This site poses a problem of mixed chemistry. The target, a KTSC domain-containing protein from Paenibacillus, presents β-strands on which aromatic and aliphatic side chains lie among acidic and basic ones, so a binder has to cover nonpolar surface while accommodating the charges around it. All structures and outcomes here are computed rather than measured, so read each effect on binding as a prediction.

Target sequence: MPKMLESDADLFTAALSQTPVSVWQTDADGVYHEVDRGIIEKFTNKSVRLSTRTDDIAYYFRDDGTLFRAET

Starting minibinder, 75 residues: SVRVEIERGMPNPEAAIRMLAALQEADPEDEIERLRTRRVIFNFHRPERLSPRQRRIIETAARISSAAMEVADSQ

Modelled complex:
């Protein structure tokens, strides 16, 4: 079942287990849309580094309009 | 949101990555080494929450690397 990765422990576990994650951000109406997918490589208290499905490195802020979801 | 993509063939890619990574409090040195084979993307979901100084840093990084600043209406 998919679950949101809210805490540092959630992000750490997903990174360690190489769990696929999706990135969701709000649109102008406040509705979340998926904007990316990949593997969490590392994170800080402000950002998450993602290795994307196209083998790019992408940085996303951990702000209140961005969610990370575990894809199992 | 504002998205900046940095690629190996661009001018000053390492300087741009260091500037952008600093805004997200990330350590870019692994990413700079990986730039040889990969693209590095920075997403700023809420650019209106950035200070004028932070906005100038993003604009300068994009300018020195000739990267496009892709603006999407995310709000």
């Amino acid at each position: 079942m998919p679950k949101m990765l809210e805490s540092d422990a959630d992000l750490f576990t997903a990174a360690l287990s190489q769990t696929p994650v999706s990135v969701w951000q709000t649109d102008a109406d406040g509705v979340y849309h998926e904007v990316d997918r990949g593997i969490i490589e590392k994170f800080t208290n402000k950002s998450v580094r993602l290795s994307t499905r196209t083998d790019d490195i992408a940085y996303y802020f951990r702000d209140d309009g961005t969610l990370f979801r575990a894809e199992t | 949101s504002v998205r900046v993509e940095i690629e190996r063939g661009m001018p000053n890619p390492e300087a741009a990555i260091r500037m952008l990574a600093a805004l997200q409090e990330a350590d870019p040195e692994d990413e700079i080494e990986r730039l040889r084979t990969r693209r590095v993307i920075f997403n700023f979901h809420r650019p209106e929450r950035l200070s004028p100084r932070q906005r100038r840093i993003i604009e300068t990084a994009a300018r020195i690397s000739s990267a496009a600043m892709e603006v999407a209406d995310s709000q």

Round 1 makes the binder mutations N43D, in the second strand, and R46P, in the following loop. The starting design cannot be placed reliably on the target, so neither old residue has known contacts. With both in place, the binder is predicted to underperform the running best. Its placement is still uncertain, so contacts offer no explanation, and the start is retained.

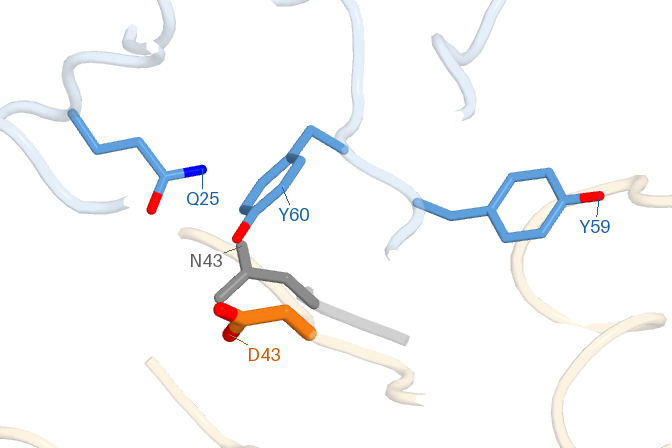
Binder N43D near target Q25, Y59 and Y60, with the old side chain gray, the new one orange and target residues blue. The close-ups each come from a single predicted structure, whose polar contacts are dashed; the text follows the consensus of the predictions, so the two can differ.

Round 2 tries H45G in the second strand and Q75N at the C-terminus, again without known contacts. If these were made, binding would probably be improved. The binder now has a credible pose, with G45 grazing target Q25 and D63, and N75 resting against target D27. Removing the histidine may let the strand approach, though neither mutation is tested alone. This becomes the running best.

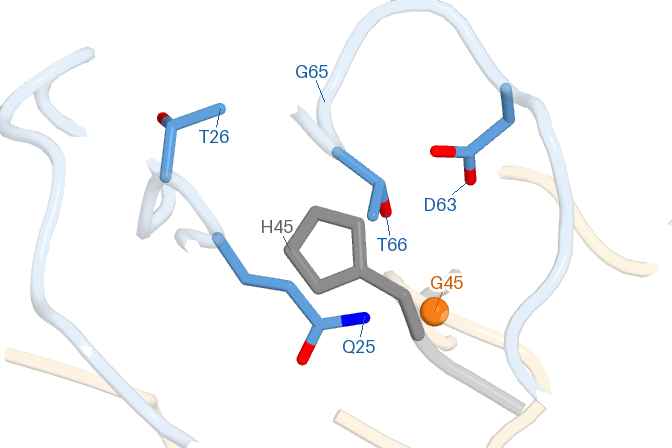
Binder H45G with target Q25, T26, D63, G65 and T66.

Round 3 examines S74P and N75Q in the binder's tail, where S74 only brushes target Q25, T26, D27 and H33, and N75 leans on target D27. Predicted binding is enhanced, and both carry forward. P74 sits snugly against the residues that serine skimmed and reaches target V35. Q75 just grazes target H33, while binder D73 takes up the contact with target D27. Proline's rigid, nonpolar ring plausibly fills this patch and steadies the tail.

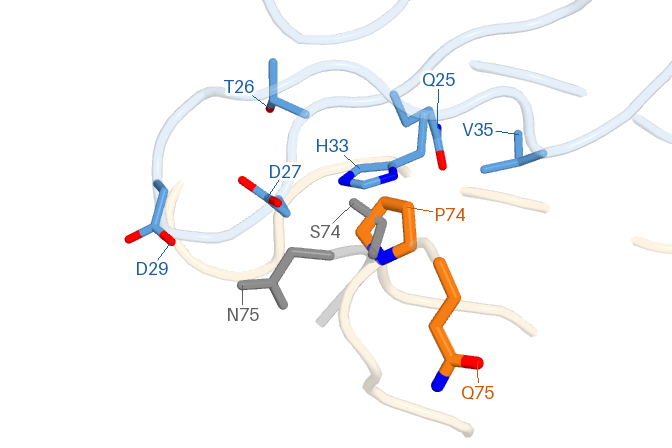
Binder S74P and N75Q with target Q25, T26, D27, H33 and V35.

Round 4 pairs F42Q, at a strand residue lying against target Y59, with P74N, at the proline covering the patch around target H33. Incorporating them is expected to reduce affinity sharply, and no reliable pose remains. Each trades a nonpolar ring for a polar amide, so either could be responsible. Neither is kept.

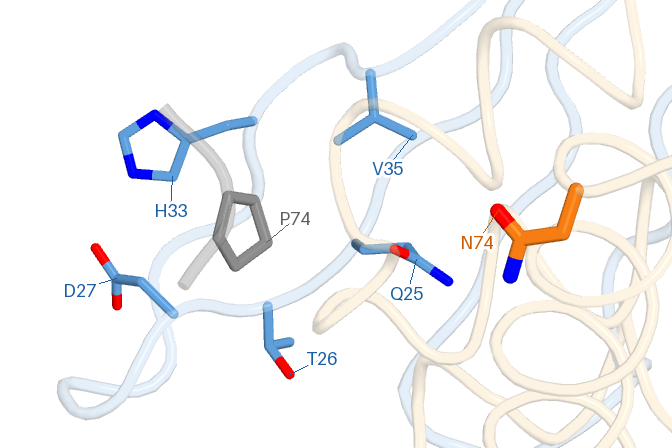
Binder P74N, overlaid on the earlier pose, with target Q25, T26, D27, H33 and V35.

Round 5 brings E31A and R34A to the second helix. Binder E31 lies against target R49 and Y59, forming a salt bridge and a hydrogen bond, respectively. Binder R34 pairs with target E41 but sits near the like charge of target R49. The mutations greatly improve predicted affinity and join the running best. A31 now contacts target Y59, and A34 target I57. Binder D30 gains a backbone hydrogen bond to target R49, while binder R38 takes over both the bridge to E41 and the closeness to R49. Small side chains probably let the helix settle onto nonpolar surface, outweighing the polar contacts given up.

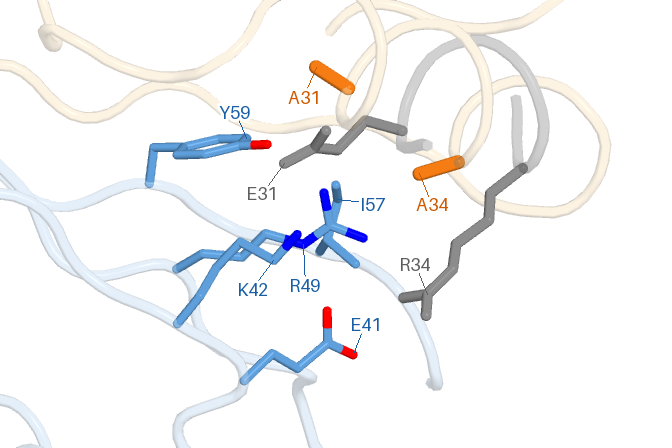
Binder E31A and R34A with target E41, K42, R49, I57 and Y59.

Round 6 combines D30V and I41L. Binder D30 forms a salt bridge with target K42 besides its bond to target R49. Binder I41 touches target D56 and A58 and pairs backbone to backbone with target I57 and Y59. With these mutations, the binder is predicted to fall far below the running best, and they are dropped. There is no dependable pose; the lost charge pair and the altered strand side chain are both candidates.

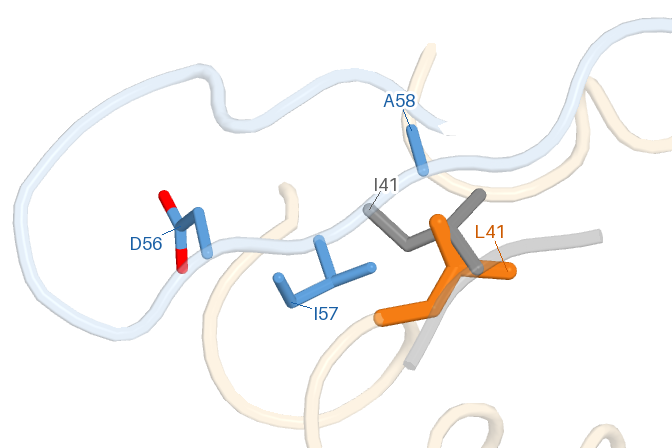
Binder I41L with target D56, I57 and A58.

Round 7 makes E25G in the loop after the first helix, where E25 lies against target K46 and has a backbone hydrogen bond to target T44. With this change, binding would probably improve, so it is carried forward. G25 keeps the bond and gives up the lysine contact. Elsewhere, binder S1 gains a hydrogen bond to target Q25 and binder R46 meets target D27 and A28, although some contacts go, including the backbone pairing of binder N43 with target F61. Glycine's flexibility may let the binder reseat itself.

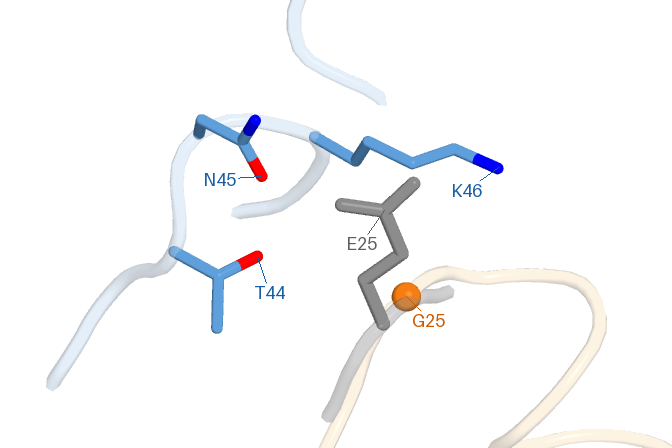
Binder E25G with target T44, N45 and K46.

Round 8 examines A31W, at the helix alanine touching target Y59. Modelled binding is greatly diminished, so alanine stays. Tryptophan reaches target I57 as well as Y59, but the binder loses the hydrogen bonds from S1 to target Q25 and from D30 to target R49, plus V40's contact with target I57. The bulky ring probably props the interface apart.

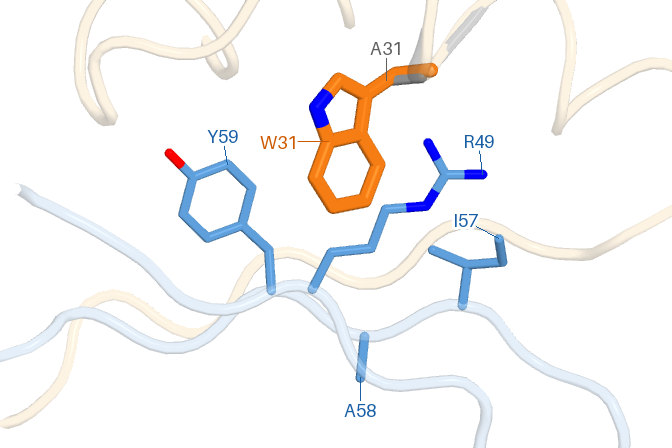
Binder A31W with target R49, I57, A58 and Y59.

Round 9 tries A26G, at a loop residue against target Y59, and F44Y, at a strand residue against target F61. Incorporating both is predicted to reduce affinity, and they are set aside. Y44 still meets F61, but G26 leaves Y59 and only skims target T44. Binder Q24 gains hydrogen bonds to target T44 and S47, while binder A34 and V40 come off target I57. Weaker nonpolar packing is a likely cause, though the mutations' effects cannot be separated.

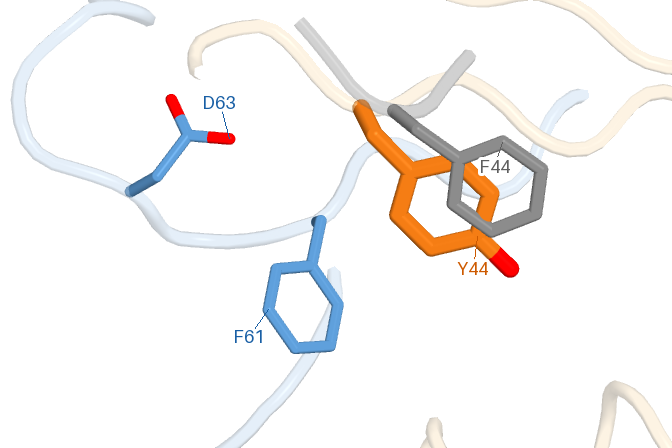
Binder F44Y with target F61 and D63.

Round 10 combines R38L and P74L. From the loop before the second strand, binder R38 forms salt bridges with target E41 and D55, hydrogen-bonds to target S51 and the D55 backbone, and lies along target I57. P74 occupies its patch by target H33. The pair severely weakens predicted affinity, leaves no trustworthy pose and is discarded. Leucine can supply neither arginine's polar network nor proline's backbone constraint, and either loss may matter.

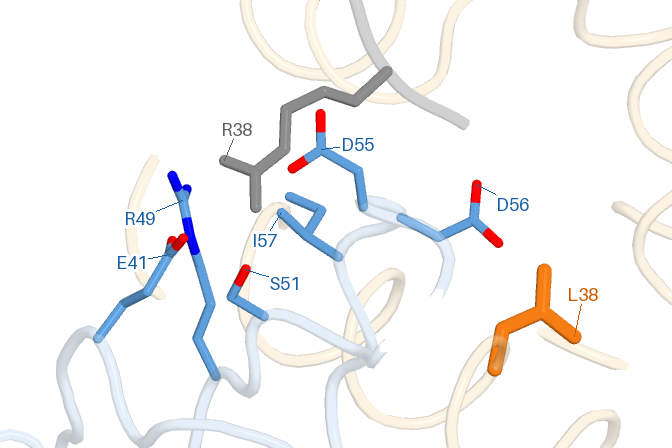
Binder R38L, overlaid on the earlier pose, with target E41, R49, S51, D55, D56 and I57.

Round 11 changes the same arginine with R38W and adds I41V at the strand position beside target D56 and A58. With both in place, the binder is expected to trail the running best by a wide margin, and neither is adopted. Its placement becomes uncertain. Valine generally suits strands, so the missing positive charge is the likelier cause, though that is not isolated.

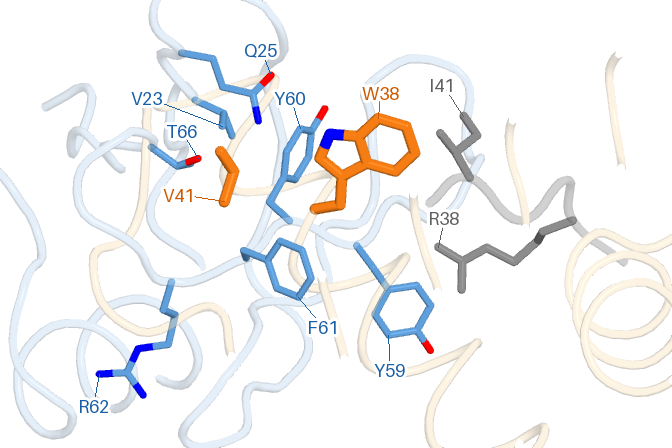
Binder R38W and I41V, overlaid on the earlier pose, with target residues including Q25, Y59, Y60 and F61.

Round 12 takes I41L alone, at the isoleucine whose backbone pairs with target I57 and Y59. If it were made, binding would probably be about the same, so I41 stays. Leucine preserves that pairing and the contact with target A58. This points to D30V as the main liability in round 6, although the binder has since acquired E25G.

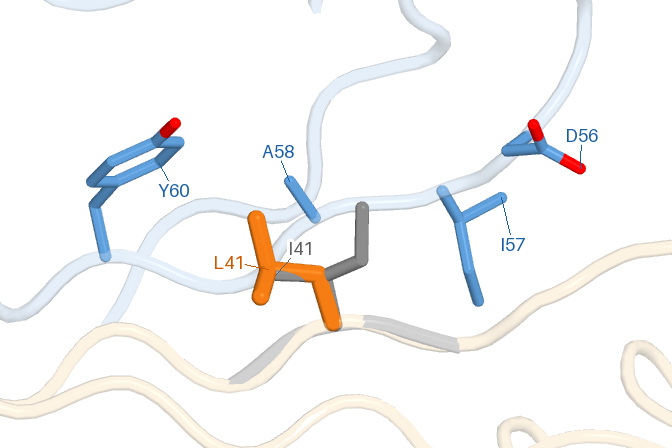
Binder I41L with target D56, I57, A58 and Y60.

Round 13 examines Q75N, at the terminal residue that lightly touches target H33. Predicted binding is essentially unaffected, and Q75 is retained. N75 makes fuller contact with H33 as binder P74 loses its own, and binder D73 sits near the like charge of target D27. Since either amide serves, S74P probably drove the gain in round 3.

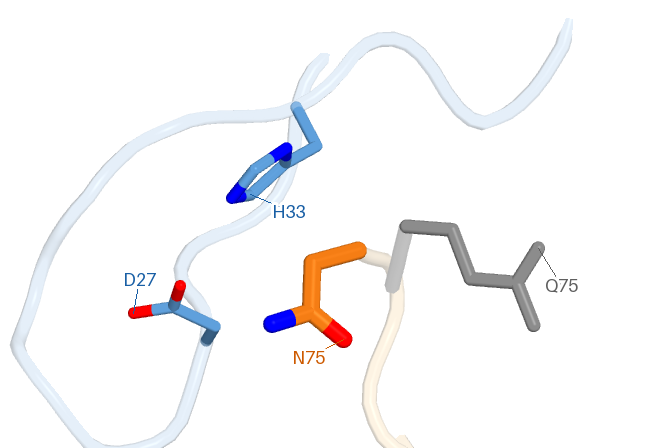
Binder Q75N with target D27 and H33.

Round 14 joins L23W, at a first-helix residue in marginal contact with target K46 and F61, to R38L, at the arginine bridging target E41 and D55. Incorporating them is predicted to cut affinity drastically, with no reliable pose, so both are rejected. Tryptophan may crowd the interface, but every variant replacing R38 shares this result, albeit always alongside another mutation.

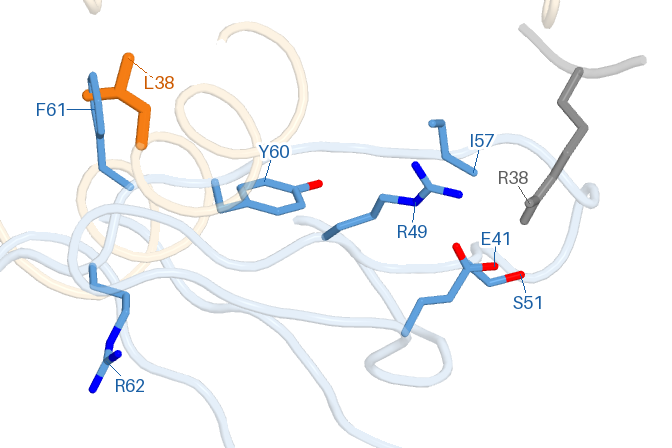
Binder R38L, overlaid on the earlier pose, with target residues including E41, R49, S51 and I57.

Round 15 makes A26S and F44D, at the binder residues resting on target Y59 and F61, respectively. Together they greatly weaken computed affinity, and the running best stands. The variant cannot be placed with confidence. Burying aspartate against a phenyl ring would be costly, and serine's hydroxyl may add to the penalty.

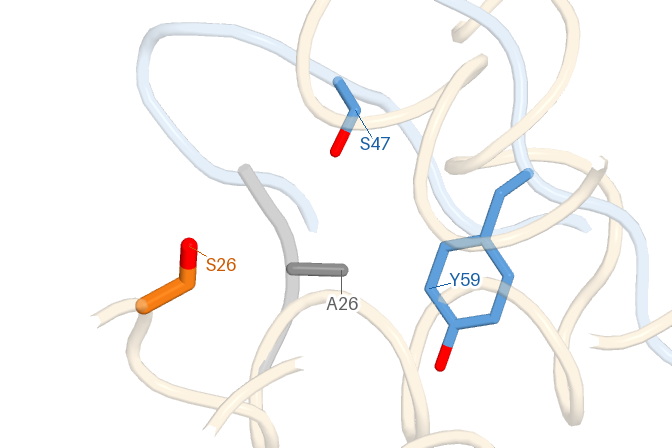
Binder A26S, overlaid on the earlier pose, with target S47 and Y59.

Round 16 tries R39K in the loop, where binder R39 forms a salt bridge with target D56 and pairs its backbone with target I57. With lysine in place, the binder is predicted to roughly match the running best, and R39 is kept. K39 retains the pairing and still lies against D56, with a backbone hydrogen bond in place of the salt bridge, which suggests that this bridge is dispensable.

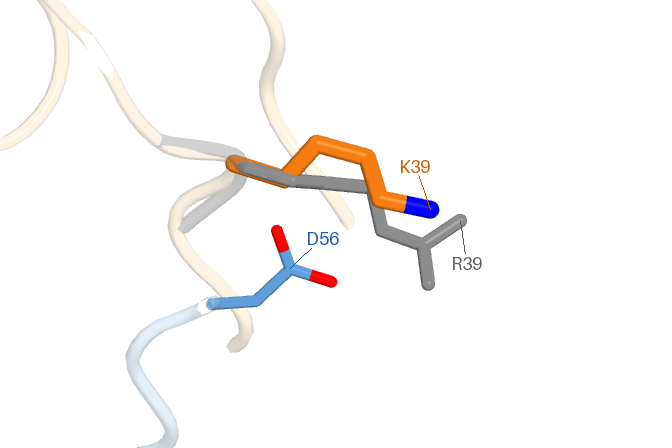
Binder R39K with target D56.

The best design overall comes from round 7. It carries E25G, E31A, R34A, H45G and S74P, and is predicted to bind far better than the start.

Its sequence: SVRVEIERGMPNPEAAIRMLAALQGADPEDAIEALRTRRVIFNFGRPERLSPRQRRIIETAARISSAAMEVADPQ

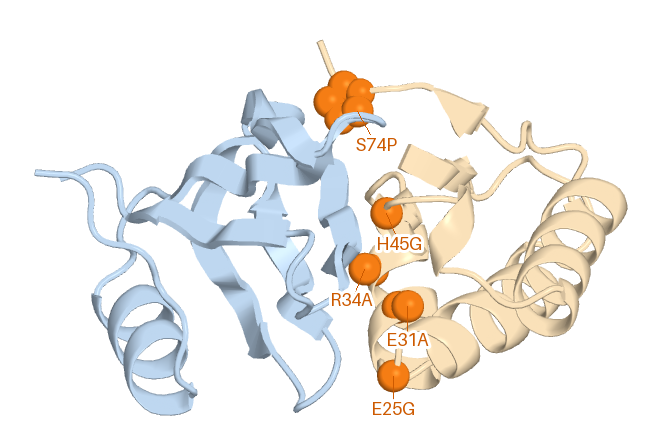
The whole final complex, with the target pale blue, the binder pale orange and side chains that differ from the start as orange spheres.

The predictions favor a binder that pairs its backbone at positions 39, 41 and 43 with target I57 and Y59, then covers target I57, Y59 and F61 with nonpolar side chains: A26, A31, A34, V40, F42 and F44. They prefer small residues on the helix face at binder positions 31 and 34, glycine at 25 and probably 45, and proline at 74 against the patch around target H33. Charge appears most useful at binder D30, opposite target K42, and at binder R38, between target E41 and D55. Conservative swaps are tolerated at binder positions 39, 41 and 75. Avoid bulk at 31 and, on the less direct evidence of paired mutations, polar replacements at 26, 42 and 44, loss of P74, and removal of the charge at 30 or 38.